# Minibinder mutations against a Bacteroidota rhodanese domain-containing protein

The target is a rhodanese domain-containing protein from Bacteroidota.

Target sequence: MNARNLIFIFFTMFCMQVKAQISPLPWKPEQMIVPASLVAVIKSDAPQKPLIINVGPSGLIKGAINIGPAREEANAESLKKLLAKEKKYKEIIVYCGCCPYKNCPNIRPAYTLLSAMGFTNFKLLDLPQNLKADWIDRGYPMSK

Starting binder: DDEPLSEEELEEQLKIIDSLLDMIEVTLEEFEEYRKEGGDDPEEIEDFAKFLSSMIDTLEMEIDKL

Structure prediction before any mutation:
Amino acid sequence: MNARNLIFIFFTMFCMQVKAQISPLPWKPEQMIVPASLVAVIKSDAPQKPLIINVGPSGLIKGAINIGPAREEANAESLKKLLAKEKKYKEIIVYCGCCPYKNCPNIRPAYTLLSAMGFTNFKLLDLPQNLKADWIDRGYPMSK
Amino acid sequence: DDEPLSEEELEEQLKIIDSLLDMIEVTLEEFEEYRKEGGDDPEEIEDFAKFLSSMIDTLEMEIDKL
């Protein structure tokens, strides 16, 4: 076996590694909350409710704080300032309503910031399609 | 039933639409790069298509508020 064949095999293996280099999801399934569960929380009379944060460009859930697209540096800074006021055990729910999270450019920076700041009680709202299909069209509560 | 958007509300709405359009462009660039590097997993291609469809659906909803 000559060096040319070894180089070709090694390069082929490296290319297969690159094709499989789809970024893994940084969150685990247990860090997700389904819409119906959040609806129940919003409608409850509990005196302490989670901090619900929109980190996307579209759609404001009832009672949510509107940070906007977290991919934008100014909005990430606003999110950091908001979170700096909170205890690390605060129940926090973040969402981006544009699109599925796997490829969403807003939800990953928000998750990373919450994790890096040491928050221990946060979840992502499970919106398989978008806020429209998984929340609004189901008649779930919106701001205004 | 809808009152016309104020000038401030219209400006805010156009920023939302611009953000969605920028995200669609980024997604298309990412998909092009995936394909250019030999990406051909049917599940991944379907995920990109679903992502774009969901983004377009959201964009249409926001445009309808104008």

Every structure and outcome here is a computed prediction, and none comes from a lab measurement.

## L20→S

L20→S is predicted to be strongly deleterious relative to the starting design. L20, in the binder's first helix, packs against target P57, whereas the serine mutant has no reliable binding pose. A small polar side chain probably cannot replace leucine's nonpolar contact with the proline ring.

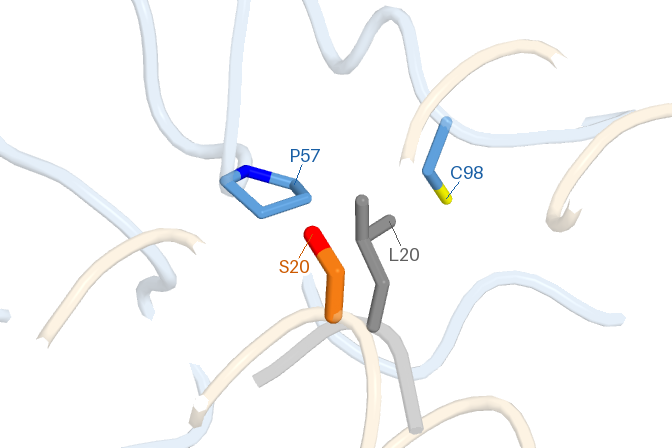
L20→S near target P57 and C98, with the old side chain gray, the new one orange and target residues blue. Here and below, any dashes link polar atoms that lie close in one sampled model; the text counts only contacts that most of the models share.

## F51→Y

The prediction for F51→Y is neutral. In the second helix, F51 rests against target C99, N103 and C104. Tyrosine keeps these contacts and adds a hydrogen bond to the N103 backbone, but the extra bond brings no clear gain. The starting design remains the running best.

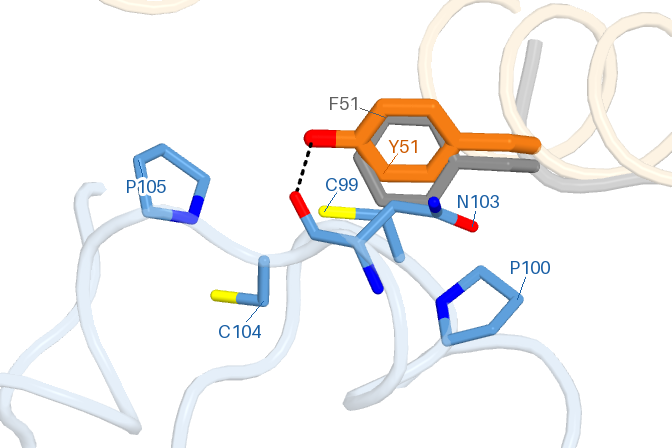
F51→Y beside target C99, N103 and C104.

## I16→F, Y34→L and G38→V

Together, I16→F, Y34→L and G38→V are predicted to be severely deleterious. Binder I16 only grazes target P57 and S58, while Y34 in the first helix and G38 in the loop make no consistent target contact. The mutant cannot be placed with confidence, and these sparse contacts do not explain why.

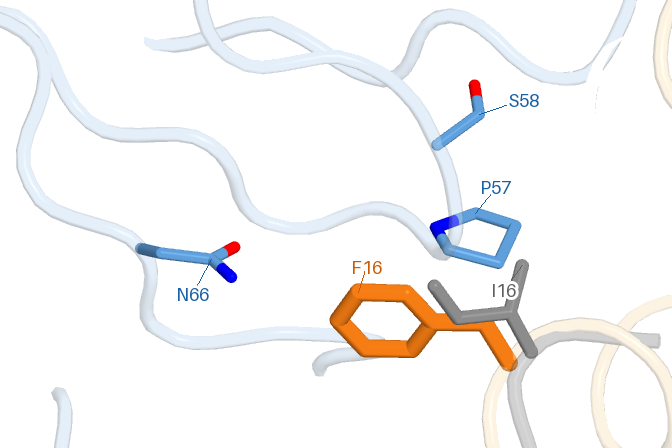
I16→F near target P57, S58 and N66.

## T58→D

T58→D comes out as strongly deleterious in the prediction. Threonine, in the second helix, both packs against target C98 and hydrogen-bonds to its backbone. No dependable pose remains with aspartate, which lacks the methyl group and the hydroxyl donor and may put a charge where it is poorly solvated.

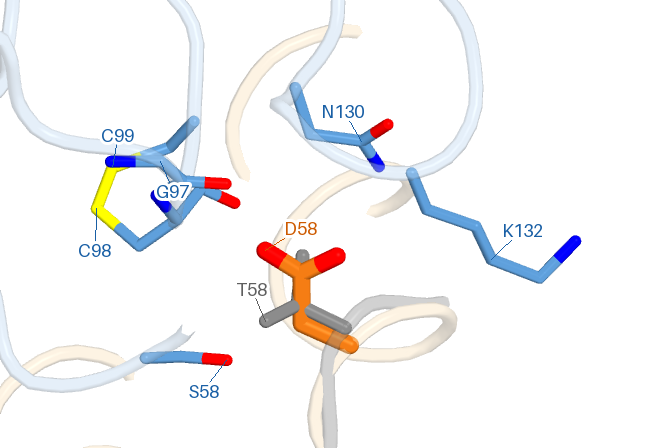
T58→D overlaid on the earlier pose, near target G97, C98 and N130.

## I16→L

On its own, I16→L is predicted to be highly deleterious. The binder's light contact with target P57 and S58 gives way to an uncertain pose. Leucine has the same size as isoleucine, so branching may matter here, though the contacts cannot account for so large an effect.

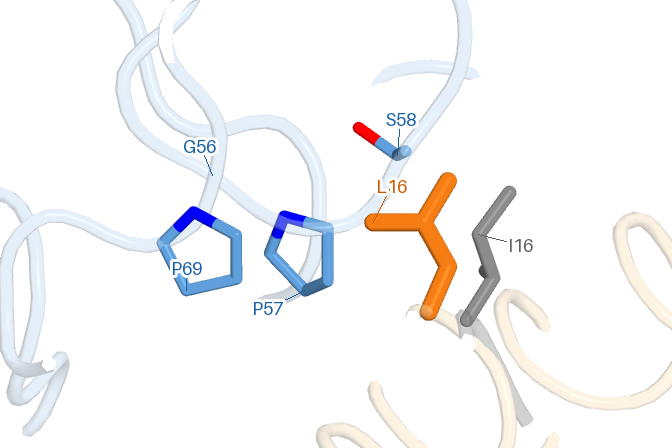
I16→L beside target P57 and S58.

## L20→F, E37→M and T58→N

A strongly deleterious effect is predicted for L20→F, E37→M and T58→N combined. They alter the side chains that meet target P57 and C98, plus binder E37, which has no regular target partner. The mutant has no credible pose. Either interface change could be responsible, but neither is isolated.

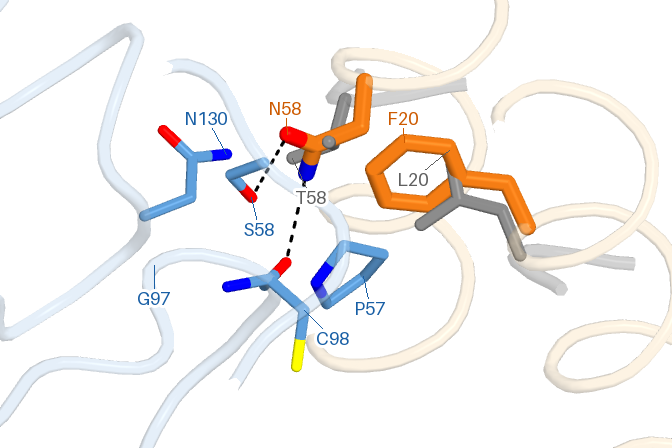
T58→N and L20→F around target P57, S58 and C98.

## F51→P, S54→G and D57→P

F51→P, S54→G and D57→P are jointly predicted to be very deleterious. Besides the ring packing of F51, they put at risk binder S54, which touches target P100 and hydrogen-bonds with Q129 and N130. Binder D57 only brushes target N130 and K132. Two prolines and a glycine plausibly disrupt the second helix, which would explain why no convincing pose emerges.

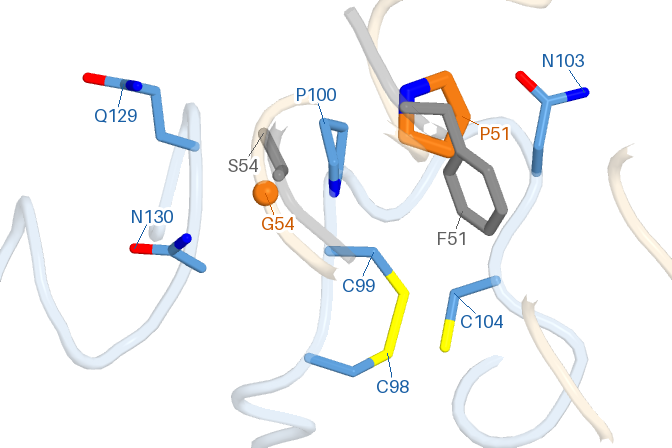
F51→P and S54→G overlaid on the earlier pose, near target C99, P100, N103 and Q129.

## E44→K, D47→N and E62→D

The combination of E44→K, D47→N and E62→D is also predicted to be strongly deleterious, leaving the binder's position unresolved. In the running best, E44 and D47 on the second helix both form salt bridges with target K102, and E62 packs against and hydrogen-bonds to target S58. Reversing one charge and removing the other should weaken the attraction to K102, although shortening E62 may contribute too.

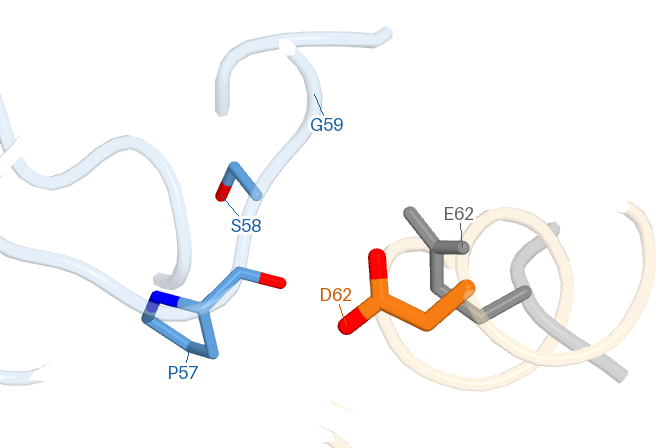
E62→D near target P57, S58 and G59.

## I16→W, M23→L and E62→Y

I16→W, M23→L and E62→Y make a mutant predicted to be severely deleterious. Binder M23 lies against target P57, C98 and P105, a nonpolar patch that branched leucine may fit less well than flexible methionine. The other two mutations add bulky rings near target S58. With no trustworthy pose, their effects cannot be separated.

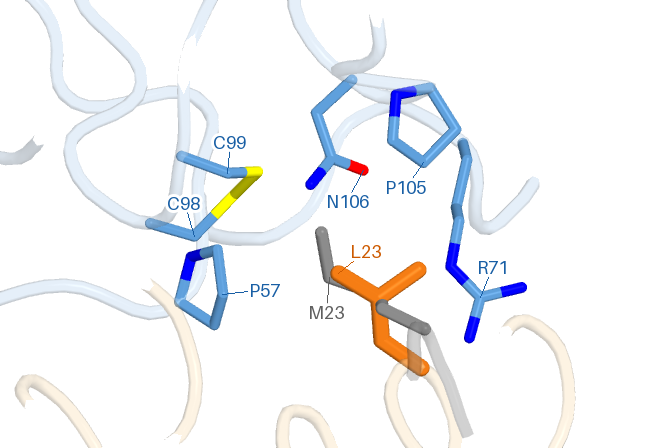
M23→L among target P57, C98 and P105.

## S54→E

S54→E is predicted to be strongly deleterious. The binder's serine sits against target P100, bonding to the Q129 backbone and, through its own backbone, to N130. Glutamate yields no reliable pose, perhaps because it is too long for this spot and cannot donate the hydrogen bond a hydroxyl can.

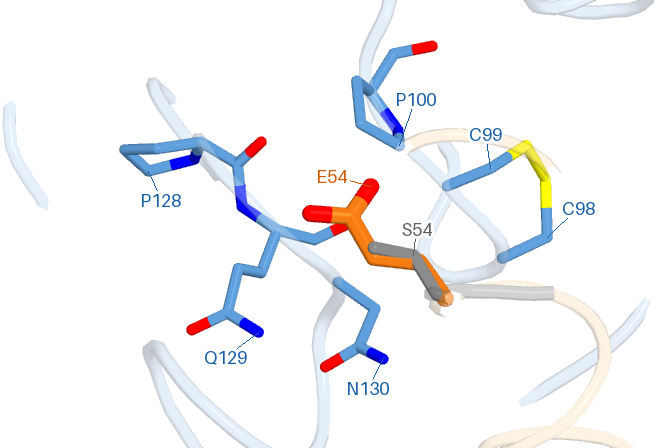
S54→E overlaid on the earlier pose, near target P100, Q129 and N130.

## L20→R

For L20→R, the predicted effect is highly deleterious. Leucine's packing on target P57 is again replaced by an ill-defined pose. Since both small serine and long, charged arginine fare badly, the site seems to favor a nonpolar side chain of about leucine's shape.

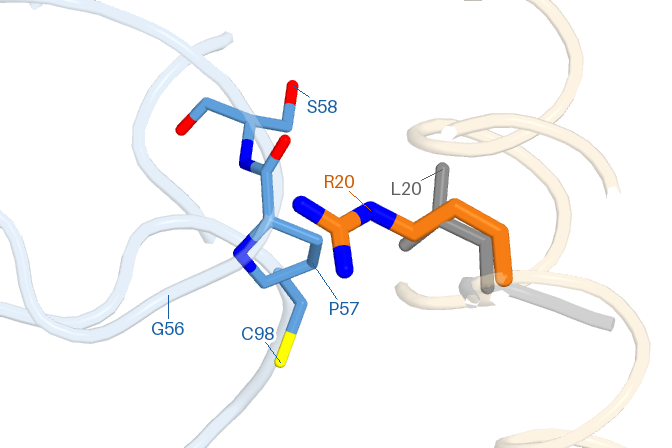
L20→R overlaid on the earlier pose, beside target P57 and C98.

## E62→R

E62→R is predicted to be deleterious, though less drastically. Arginine trades glutamate's packing and hydrogen bond with target S58 for hydrogen bonds to the backbone of P57 and S58. Binder M23 gains contact with target R71 but loses P57, and binder S54 loses target P100. The longer side chain may shift the binder off these packing sites.

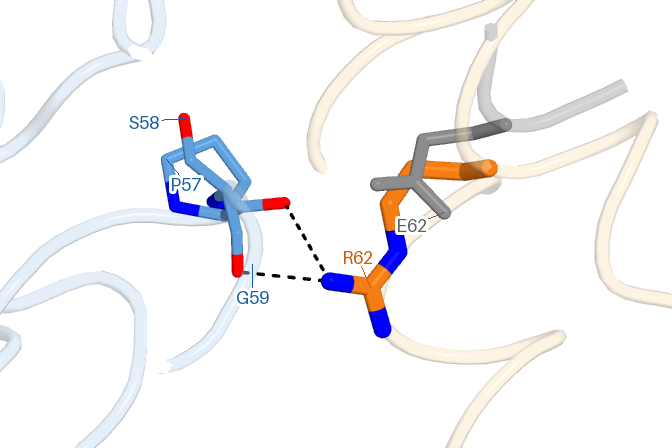
E62→R beside target P57, S58 and G59.

## I16→L, G39→E and T58→A

Combining I16→L, G39→E and T58→A is predicted to be strongly deleterious, with no settled pose. Alanine removes the hydroxyl that bonds to the target C98 backbone, while binder G39 is a loop residue without a lasting target contact. Because I16→L does comparable damage alone, this says little about the other two. The running best is still the starting design.

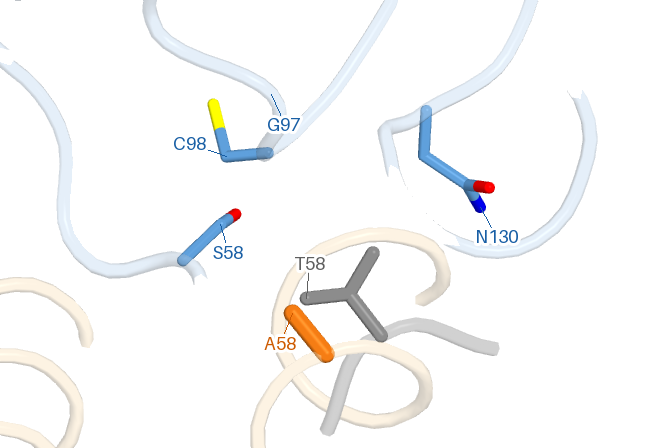
T58→A near target G97, C98 and N130.

## D57→Q

D57→Q is predicted to be beneficial. Aspartate at this second-helix position hardly reaches target N130 and K132, whereas glutamine hydrogen-bonds to Q129 and N130 and packs against K132. Its longer, neutral side chain can both donate and accept hydrogen bonds, which likely suits the target's two amide residues. This mutant becomes the running best.

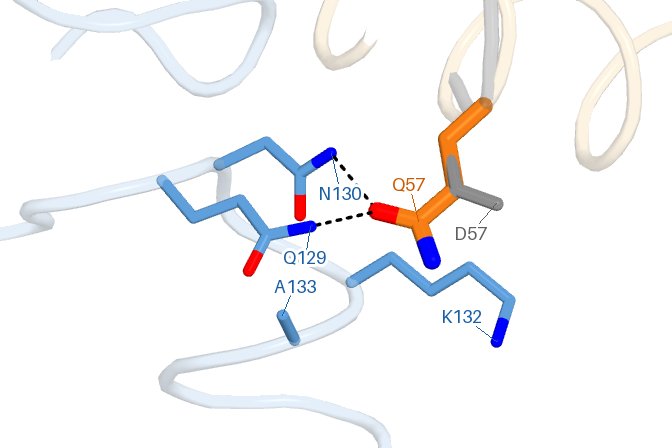
D57→Q beside target Q129, N130 and K132.

## V26→E, F51→S and Q57→N

Added to the running best, V26→E, F51→S and Q57→N are predicted to be beneficial. In the first helix, V26 only skims target R71, but E26 forms a salt bridge with it, while binder D22 loses its own bridge to R71. Of the ring's former partners, S51 keeps only target N103. N57 retains the hydrogen bond to target N130 but gives up Q129 and K132.

Elsewhere, binder I16 now packs on target P57, binder S54 moves from target P100 to C99, and binder M55 loses target C98. A better-placed salt bridge could outweigh the lost packing, but no single mutation can be credited. All three are carried forward in the new running best.

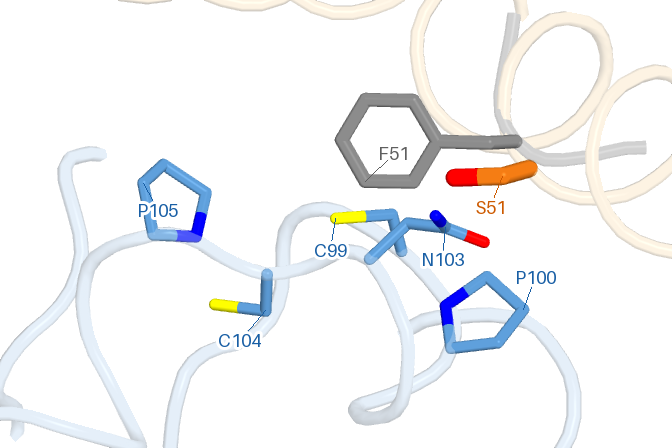
F51→S near target C99, N103 and C104.

## M23→V, E44→W and M55→H

Against this running best, M23→V, E44→W and M55→H are predicted to be strongly deleterious, and the pose becomes unreliable. Binder M23 packs on target C98 and P105, M55 on target C99, and E44 on target I22 while also pairing with K102. The mutations shorten one methionine, make the other more polar and remove a charge, and any of these could be costly.

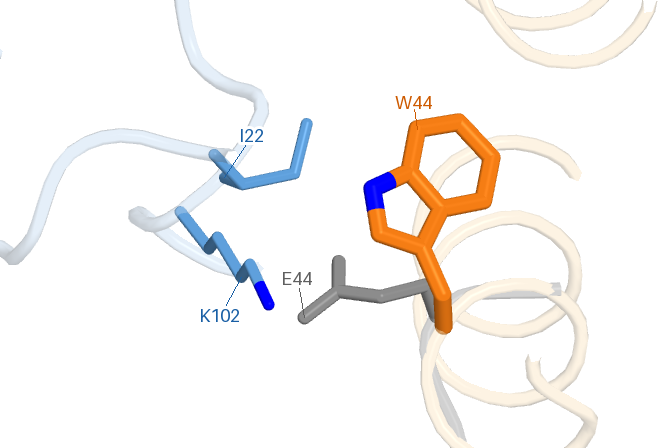
E44→W overlaid on the earlier pose, near target I22 and K102.

## The final design

The overall best carries V26→E, F51→S and D57→N relative to the start. It is predicted to be far better than the starting design, with a confidently modelled interface.

Final binder: DDEPLSEEELEEQLKIIDSLLDMIEETLEEFEEYRKEGGDDPEEIEDFAKSLSSMINTLEMEIDKL

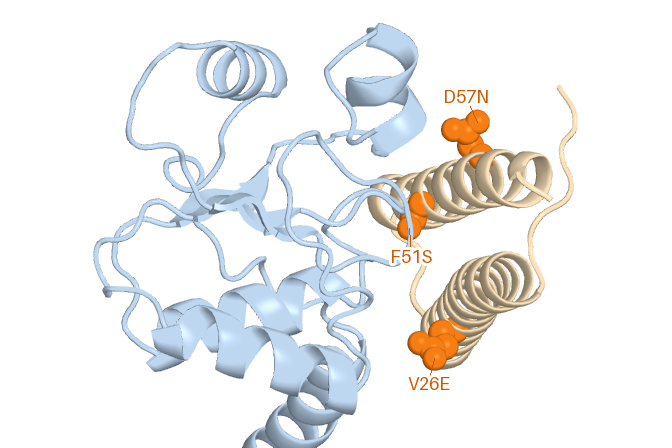
The final complex, with the target pale blue, the binder pale orange and side chains that differ from the start as orange spheres.

## What this target wants from a binder

The predictions favor nonpolar side chains against the target's prolines and cysteines: binder I16 and L20 on P57, M23 on C98 and P105, and M55 on C99. Binder M61 adds packing on target K132 and I136, and Y34 on target I22. Single mutations support keeping I16 and L20, while the evidence for the methionines is indirect.

Small hydroxyl side chains are favored at binder positions 54 and 58, where they bond to the backbones of target Q129 and C98. A neutral amide at binder position 57 engages target N130. Around this core, the modelled interface uses acids: binder E26 for target R71, E44 and D47 for target K102, and E62 for target S58. Binder position 51 is more forgiving, accommodating tyrosine or, alongside other mutations, serine.

The predictions argue against polar or charged residues at binder position 20, acids at 54 or 58, arginine at 62 and even leucine at 16. On evidence from combined mutations only, they also discourage removing the acids facing target K102 or putting prolines in the second helix.